# Mutating a nanobody against a Rickettsia restriction endonuclease

Our starting design was a nanobody of 120 residues, set against a BglII/BstYI family type II restriction endonuclease from an unclassified Rickettsia, or possibly one domain of it.

The target sequence: MLYSPKELNNAFAQQFNLRGFHEIIDKYDIVIPNHDKVISNSYKQIDFVKDRVLIEVQFGKYAFMFYDLAKFQYFFNEGKADVGIEIVPCHNLQQQMSTGVSYGEQLVYDIERLKRHFPAVPVYVILIDIGE

The starting nanobody: QVQLQESGGGLVQAGGSLRLSCAASGSILFILIMGWYRQAPGKQRELLASITVVGRTKYADSVKDRFTISRDNAKNTVYLQINSLKPEDTAVYYCNSDIIPASGGFGEYWGQGTQVTVSS

A model of the two together, with the target as the first chain:
């Protein structure tokens, strides 16, 4: 039996919403030095925010886990965050989930190798498991 | 089974101080926000203070000059220092926490409360 990323994600979202965590969105235009084009309607978004605590529940590809760190750093630099919380499956749980789910031990490893330079915002990686 | 246990309540004279403690125990993966509430007889439960995992605090206006919240993440414990106590502070004090248990999920947890009684 494989655990559904959608069902797990929905369960977390329901509880976070009940506790007053809300989505934040920062909309912006992309303007780059020495570049004539302006790209409008860009944005960054965090699913669950309360009291400057930013939370992402991520049961997707590893690239999305890593991008969540960049979003935490973005909002930290904008003065809107104190800490990022990345909730991801552990390796054991990932092996019992559908295709396309990565595991958080890889993220923890990469953070330890990069931390002198990135991320500068405090981040907690929470490795969840489902018991037998 | 995650449990929260308050301690440090009791009887104290007006102008005195108490330090309340709340320890979280059981199979806990992570504690996000911890806080303190109180409820006097016949009144609604009121939020007094909260503290995030990185130490950012919030206080109710009624207590911000007299109460101080702190937390020890290594011990999964939150404290409330309550100074310059008044008879109006008499209430049951509850701790509350947003916790990810080791079994997974996320939820709100409450302690059973500790009585603080302030005499004239």
């Amino acid at each position: 039996m494989l655990y559904s990323p959608k069902e797990l994600n929905n369960a977390f979202a329901q509880q976070f919403n009940l506790r007053g965590f809300h989505e934040i969105i920062d909309k912006y235009d992309i303007v780059i030095p020495n570049h004539d084009k302006v790209i409008s309607n860009s944005y960054k978004q965090i699913d669950f925010v309360k009291d400057r605590v930013l939370i992402e529940v991520q049961f997707g590809k590893y690239a999305f886990m890593f991008y969540d760190l960049a979003k935490f750093q973005y909002f930290f630099n904008e003065g809107k965050a104190d800490v990022g919380i990345e909730i991801v499956p552990c390796h054991n749980l990932q092996q019992q989930m559908s295709t396309g789910v990565s595991y958080g031990e890889q993220l923890v490893y990469d953070i330890e190798r990069l931390k002198r330079h990135f991320p500068a915002v405090p981040v907690y990686v929470i490795l969840i498991d489902i018991g037998e | 089974q995650v449990q929260l246990q308050e301690s440090g309540g009791g009887l104290v004279q007006a102008g005195g101080s108490l330090r309340l403690s709340c320890a979280a125990s059981g199979s806990i993966l992570f504690i996000l926000i911890m806080g303190w509430y109180r409820q006097a007889p016949g009144k609604q439960r009121e939020l007094l203070a909260s503290i995030t995992v990185v130490g950012r605090t919030k206080y109710a206006d009624s207590v911000k000059d007299r109460f101080t919240i702190s937390r020890d993440n290594a011990k999964n414990t939150v404290y409330l220092q309550i100074n310059s106590l008044k008879p109006e502070d008499t209430a049951v004090y509850y701790c509350n926490s947003d916790i990810i248990p080791a079994s997974g999920g996320f939820g709100e947890y409450w302690g059973q409360g500790t009585q603080v009684t302030v005499s004239s």

Numbering runs sequentially along each chain, without an antibody scheme. Nobody measured binding here: every structure and outcome came from computational prediction.

The nanobody sat with all three CDR loops engaged. In CDR1, Leu29, Phe30 and Leu32 lay against largely hydrophobic target residues, including Ile55, Ile85, Tyr124 and Ile126 on the strands. CDR2 placed Val53 and Val54 against the target's Val83, while its Arg56 and Lys58 formed salt bridges with the target's Asp82 and Asp51. CDR3 set Ile100 on the strands and Phe106 on a helix, whose Arg19 paired with the binder's Asp98 and Glu108.

Each trial began from the best design so far, which I'll call the baseline.

## Trial 1: proline in place of Ser103

With proline in place of Ser103, the nanobody was predicted to bind more tightly. The serine, in CDR3, had only grazed the target's Asp129 and Ile130. Proline rested against both, reached Gly131, and made a backbone-to-backbone hydrogen bond with Asp129. Its ring restricts the backbone, which may have held CDR3 in a shape suited to this target loop. This variant became the baseline.

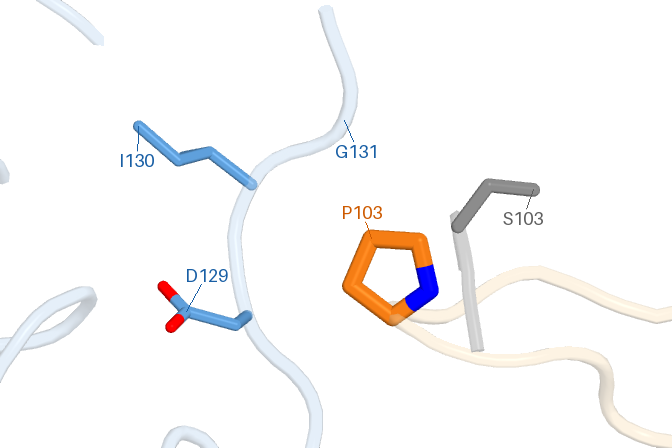
Proline (orange) in place of Ser103 (gray), with the target's Asp129, Ile130 and Gly131 in blue. Dashes in these pictures mark polar contacts in a single prediction; the discussion ignores those that don't recur across predictions.

## Trial 2: serine in place of Phe30, leucine in place of Thr52

Serine at 30 with leucine at 52: a far worse binder, by prediction. Phe30 had lain against the target's Ile85, Tyr124 and Ile126, and Thr52 against the target's Val53. The variant could not be placed reliably, so there were no new contacts to read. Losing a large hydrophobic ring was a plausible cause, but the leucine may also have contributed.

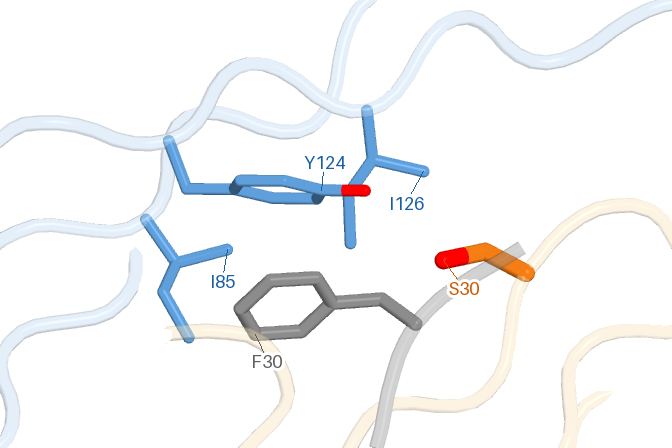
Serine in place of Phe30, with the target's Ile85, Tyr124 and Ile126.

## Trial 3: tyrosine in place of Phe30

The predicted effect of tyrosine in place of Phe30 was strongly detrimental. The ring still met the target's Tyr124 and Ile126, but no longer Ile85. Nearby in CDR1, Leu29 let go of the target's Ile128, and Leu32 of its Ile55. Tyrosine adds only a hydroxyl, so I infer that this hydrophobic site was a close fit for phenylalanine.

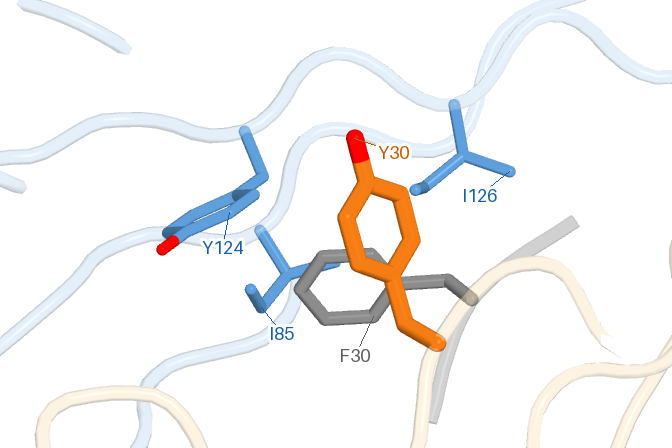
Tyrosine in place of Phe30, with the target's Ile85, Tyr124 and Ile126.

## Trial 4: isoleucine in place of Phe106, arginine in place of Glu108

The variant with isoleucine at 106 and arginine at 108 was expected to lose a great deal of affinity. Phe106 had covered Phe12, Gln15, Phe16 and Arg19 on the target's helix, and Glu108 had paired with Arg19. Now the nanobody shifted: isoleucine met the target's Ile126 instead, and the new arginine found no lasting partner. The binder's Leu29 lost its strand contacts, and Asn96 its hydrogen bond to Arg19. Either the missing ring or the reversed charge could have loosened the hold on the helix.

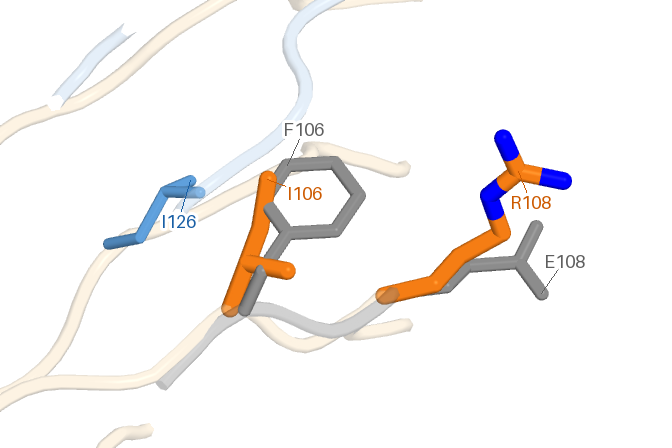
Isoleucine in place of Phe106 and arginine in place of Glu108, with the target's Ile126 and the old binder laid onto the new pose.

## Trial 5: arginine in place of Ser50 and of Glu108

With arginines at 50 and 108, the variant behaved in the model as a badly compromised binder. Ser50, in CDR2, had just brushed the target's Asp51. Its replacement formed a salt bridge with the target's Glu132, but with the nanobody docked differently. Position 108 again lost the target's Arg19. That repeat cast suspicion on the charge reversal, although it was never tried alone.

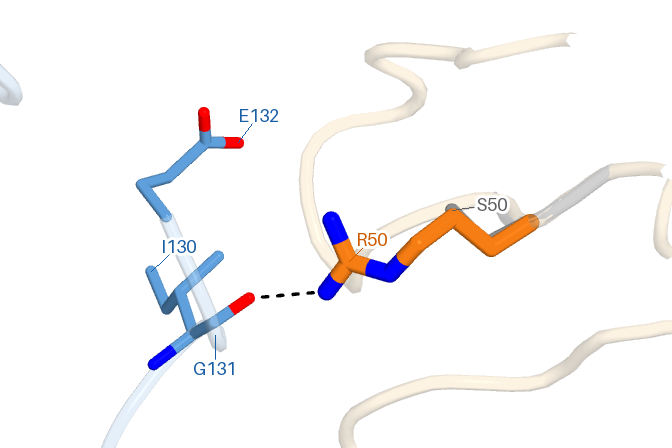
Arginine in place of Ser50, with the target's Ile130, Gly131 and Glu132 and the old binder laid onto the new pose.

## Trial 6: proline in place of Thr57, alanine in place of Asn96

Following the mutations to proline at 57 and alanine at 96, predicted binding tightened. Position 57, in CDR2, made no lasting contact before or after. Alanine gave up the hydrogen bond from Asn96 to the target's Arg19, while the binder's Val54 picked up the target's Asp82. These contacts hardly explained the gain. Proline may have steadied CDR2, but neither mutation could be credited separately. Both joined the baseline.

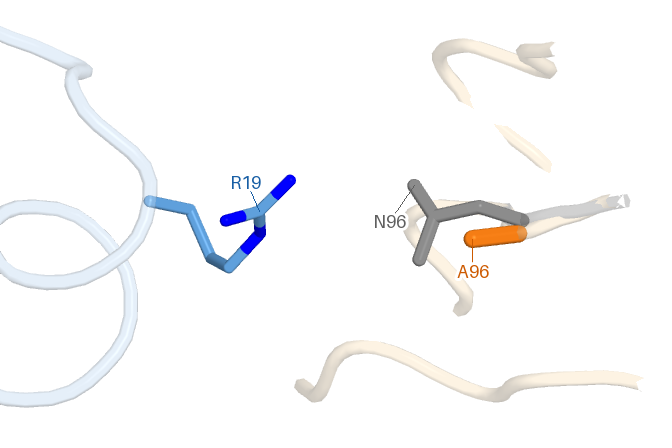
Alanine in place of Asn96, with the target's Arg19.

## Trial 7: aspartate in place of Ile33

Aspartate in place of Ile33: a worse binder, as modelled. The CDR1 isoleucine had leaned against the target's Lys50. Aspartate formed a salt bridge with that lysine, but also came close to the target's negatively charged Asp51. Elsewhere, the binder's Leu32 gained Ile85, and Phe106 lost a contact the baseline made with Phe21. Between opposite charges, an uncharged side chain seemed the better fit.

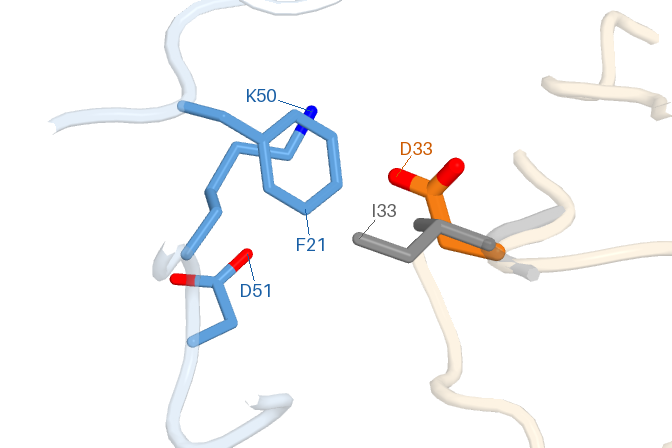
Aspartate in place of Ile33, with the target's Phe21, Lys50 and Asp51.

## Trial 8: leucine in place of Pro103

The computed effect of leucine in place of Pro103 on binding was detrimental. Proline's backbone hydrogen bond with the target's Asp129 disappeared, as did its packing against Asp129 and Ile130. Leucine merely skimmed Gly131, and the binder's Ile100 came away from Ile126. Since both polar serine and hydrophobic leucine trailed proline, backbone shape probably mattered most here.

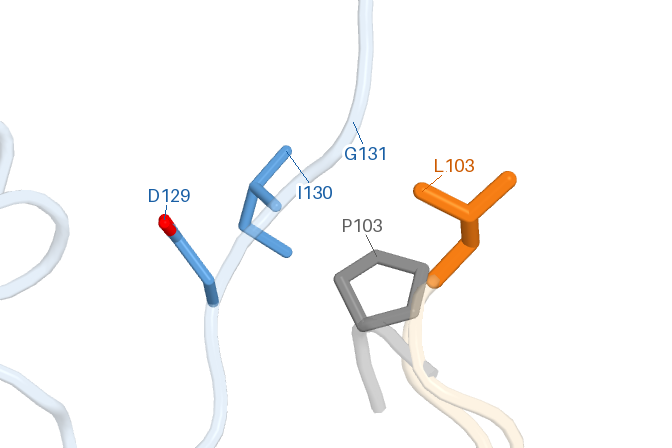
Leucine in place of Pro103, with the target's Asp129, Ile130 and Gly131.

## Trial 9: threonine in place of Lys58, serine in place of Pro103

The variant with threonine at 58 and serine at 103 was predicted to lose affinity. Short, neutral threonine gave up the lysine's salt bridge to the target's Asp51. Serine lost the backbone hydrogen bond and kept only a glancing contact with the target's Asp129. Having seen serine trail proline already, we could not tell how much the lysine's removal added.

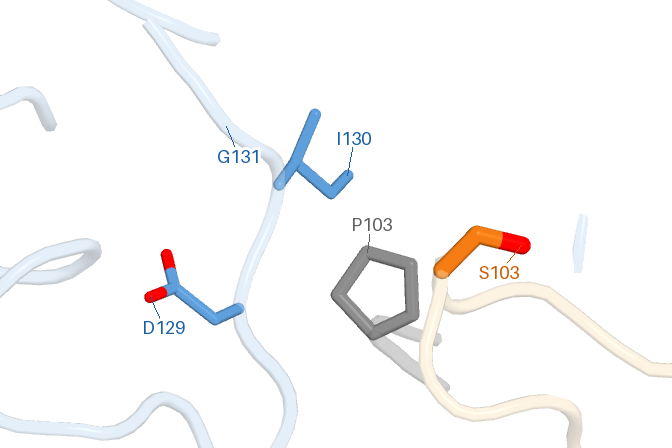
Serine in place of Pro103, with the target's Asp129, Ile130 and Gly131.

## Trial 10: proline in place of Phe30, glutamate in place of Asp98

The variant with proline at 30 and glutamate at 98 behaved computationally as a severely compromised binder. In the baseline, Phe30 covered the target's strands, and Asp98 bridged to the target's Arg19 and Lys50. No trustworthy arrangement emerged for the variant. Glutamate preserved the charge, whereas proline removed the aromatic ring and constrained CDR1, so I suspect the proline, without being able to separate them.

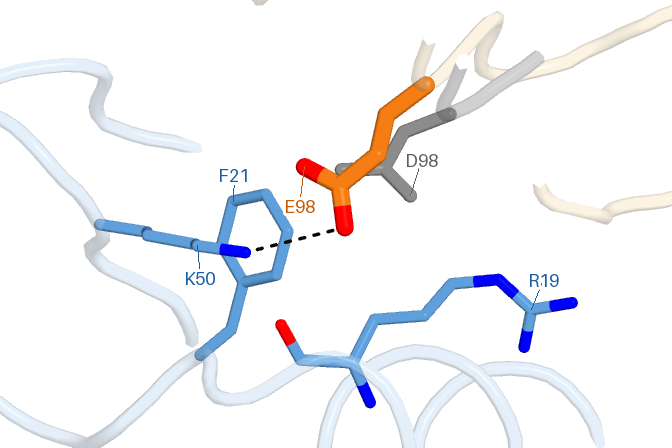
Glutamate in place of Asp98, with the target's Arg19, Phe21 and Lys50.

## Trial 11: lysine in place of Arg56, proline in place of Gly104

Following the mutations to lysine at 56 and proline at 104, the nanobody was expected to bind far less tightly. Arg56 had paired with the target's Asp82 while lying against the target's Arg52, and Gly104 had lightly touched its Ile128 and Asp129. The variant's placement was too uncertain to interpret. Lysine may have fitted poorly, or a second consecutive proline may have denied CDR3 a shape that glycine allowed.

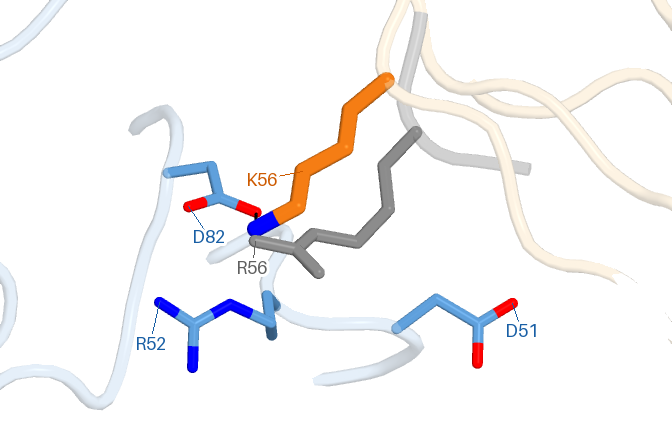
Lysine in place of Arg56, with the target's Asp51, Arg52 and Asp82.

## Trial 12: lysine in place of Arg56, histidine in place of Lys58

Lysine at 56 with histidine at 58: a far worse predicted binder. The new lysine kept the salt bridge to the target's Asp82 and remained near the like-charged Arg52, but no longer nestled against either. Histidine lost the bridge to the target's Asp51, and the binder's Val54 slipped off Asp82. Arginine's broad, flat tip may have mattered beyond its charge, though the loss at 58 could also have been responsible.

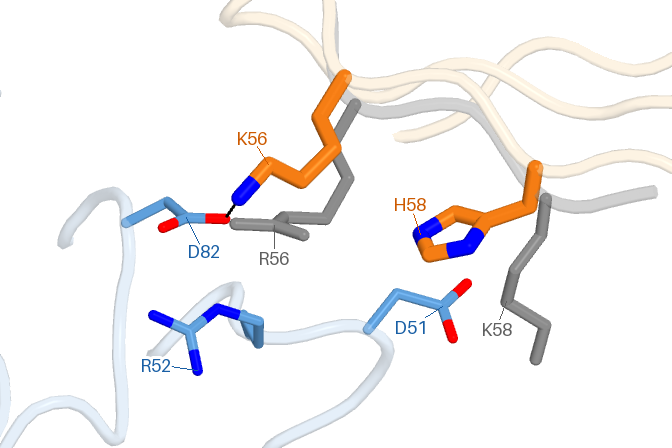
Lysine in place of Arg56 and histidine in place of Lys58, with the target's Asp51, Arg52 and Asp82.

## Trial 13: isoleucine in place of Leu32, tyrosine in place of Asp98

The modelled effect of isoleucine at 32 with tyrosine at 98 was favorable. Isoleucine kept the leucine's contacts with the target's Phe21 and Ile55 and added Ile85. Tyrosine gave up the aspartate's salt bridges, but lay against the target's Arg19, Phe21 and Lys50, and hydrogen-bonded to Lys50. An aromatic ring can sit along the carbon stems of such basic residues, so added packing may have outweighed the lost charge. Although the binder's Val54 lost Asp82, the pair entered the baseline, sharing the credit.

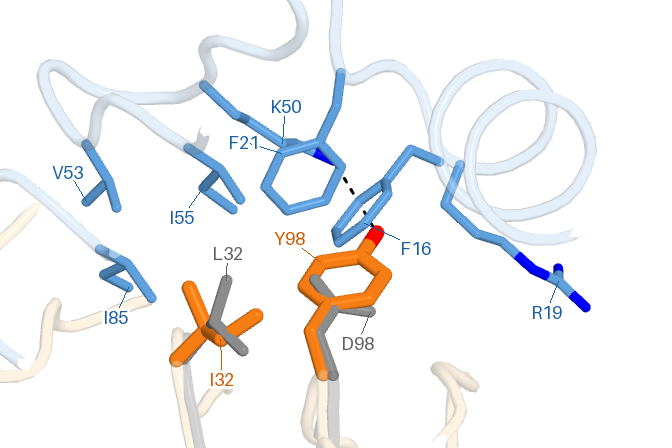
Isoleucine in place of Leu32 and tyrosine in place of Asp98, with target residues including Arg19, Phe21, Lys50, Ile55 and Ile85.

## Trial 14: glutamate in place of Tyr98

The variant with glutamate in place of Tyr98 was computed to lose affinity. Glutamate formed a salt bridge with the target's Lys50 but gave up the ring's packing against Arg19, Phe21 and Lys50. The binder's Ile32 also lost Phe21, while Pro103 gained Gly131. With position 98 changed alone, tyrosine's fit appeared to be worth more than a complementary charge.

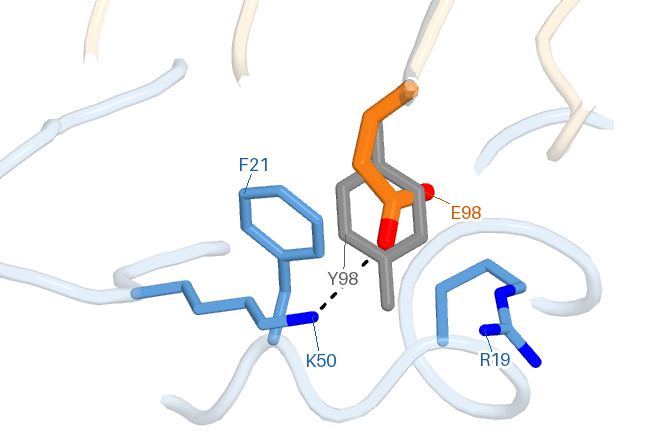
Glutamate in place of Tyr98, with the target's Arg19, Phe21 and Lys50.

## Trial 15: proline in place of Arg56

With proline in place of Arg56, the variant behaved as a greatly compromised binder in the prediction. The model found no convincing way to seat it. Proline could offer neither the salt bridge to the target's Asp82 nor the long reach alongside its Arg52. Coming just before the binder's Pro57, it may also have distorted CDR2.

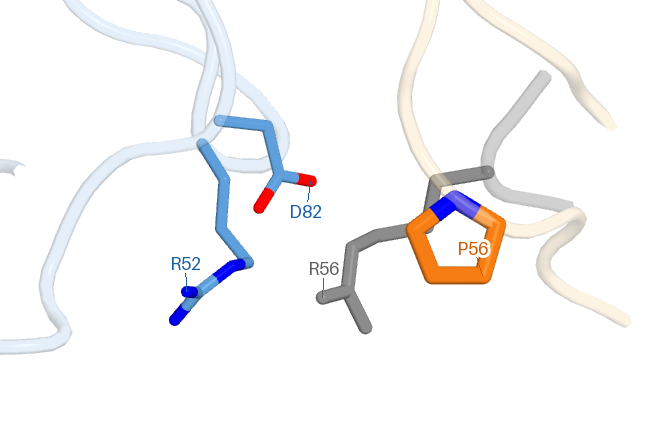
Proline in place of Arg56, with the target's Arg52 and Asp82 and the variant laid onto the earlier design's pose.

## Trial 16: tryptophan in place of Tyr98, alanine in place of Ile100

Following the mutations to tryptophan at 98 and alanine at 100, predicted binding weakened sharply. Tyr98 had fitted among the target's Arg19, Phe21 and Lys50, and Ile100 had covered its Ile87 and Ile126. The variant had no dependable docking position. Tryptophan may have been too bulky, alanine too small, or both.

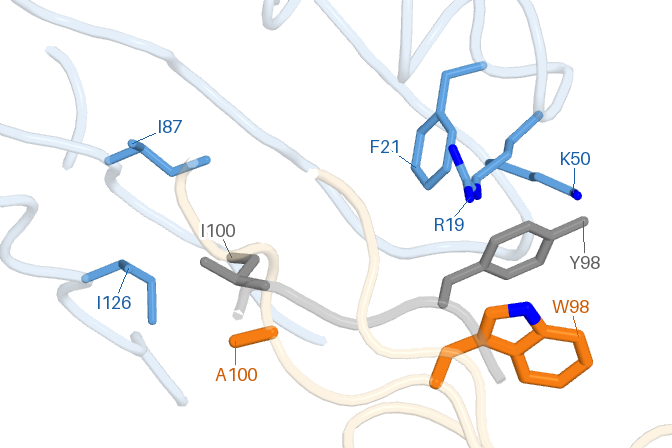
Tryptophan in place of Tyr98 and alanine in place of Ile100, with the target's Arg19, Phe21, Lys50, Ile87 and Ile126.

## Trial 17: arginine in place of Ile33

Arginine in place of Ile33: a far worse binder, according to the model. Isoleucine had rested against the target's Lys50 and Asp51. The nanobody now adopted a different orientation, with arginine only brushing the target's Asp129, Ile130 and Gly131. Both signs of charge had thus fared worse at 33, suggesting that the site preferred a compact, nonpolar side chain.

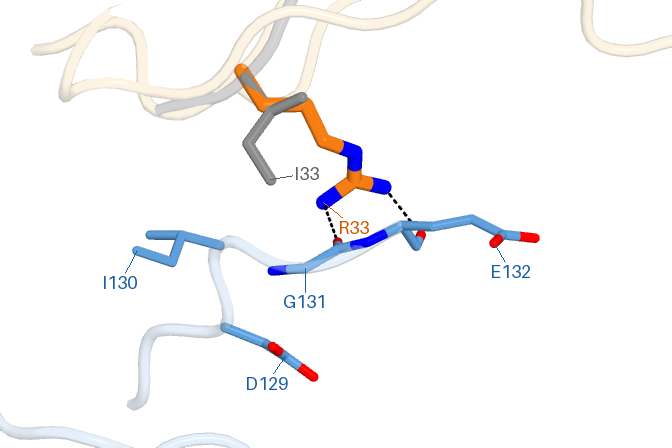
Arginine in place of Ile33, with the target's Asp129, Ile130, Gly131 and Glu132 and the old binder laid onto the new pose.

## Trial 18: isoleucine in place of Val54

The predicted effect of isoleucine in place of Val54 was essentially neutral. The slightly longer CDR2 side chain kept the target's Val83 and also reached Asp82. There seemed to be room for the extra carbon but little benefit from it, and the baseline kept valine.

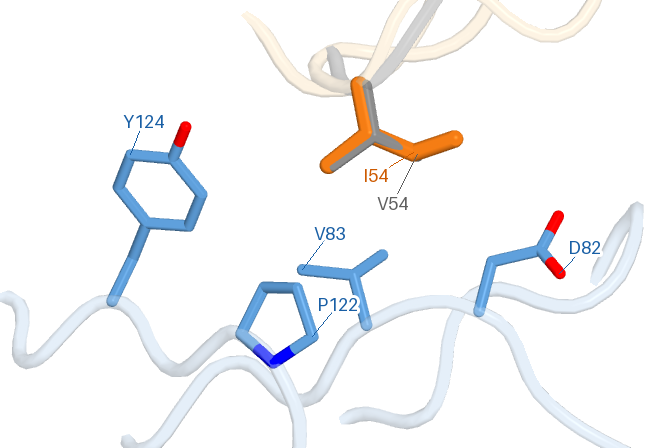
Isoleucine in place of Val54, with the target's Asp82, Val83, Pro122 and Tyr124.

## The final design

The best design overall came from trial 13. It carried isoleucine at 32, proline at 57, alanine at 96, tyrosine at 98 and proline at 103. It was predicted to bind far better than the starting nanobody, with a confidently modelled interface.

The final sequence: QVQLQESGGGLVQAGGSLRLSCAASGSILFIIIMGWYRQAPGKQRELLASITVVGRPKYADSVKDRFTISRDNAKNTVYLQINSLKPEDTAVYYCASYIIPAPGGFGEYWGQGTQVTVSS

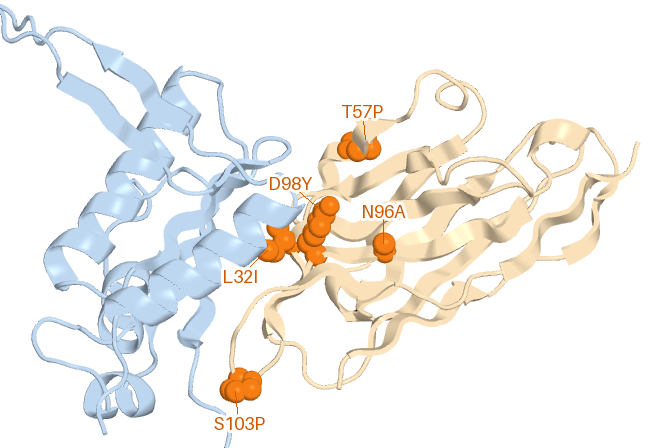
The whole final complex, with the target in pale blue, the binder in pale orange, and side chains that differ from the start as orange spheres.

## What this target wants from a binder

The predictions favored close hydrophobic coverage of the target's strands, supplied by the binder's Leu29, Phe30, Ile32, Val53 and Ile100. Position 30 appeared to need phenylalanine, since even tyrosine was costly, whereas 54 accepted valine or isoleucine.

Around the target's Arg19, Phe21 and Lys50, they favored tyrosine over an acid at binder position 98, with nonpolar isoleucine at 33. Along the target's Asp129 loop, they favored proline at 103 and its backbone hydrogen bond.

They also supported keeping the binder's Arg56 against Asp82, Lys58 against Asp51, and Phe106 and Glu108 against the helix, although most of that evidence came from paired mutations.

The things to avoid, on these predictions, were charge at 33, proline at 56, replacing Phe30 or Pro103, and probably a positive residue at 108. A new salt bridge was no guarantee of tighter predicted binding when it displaced a side chain that already fitted well.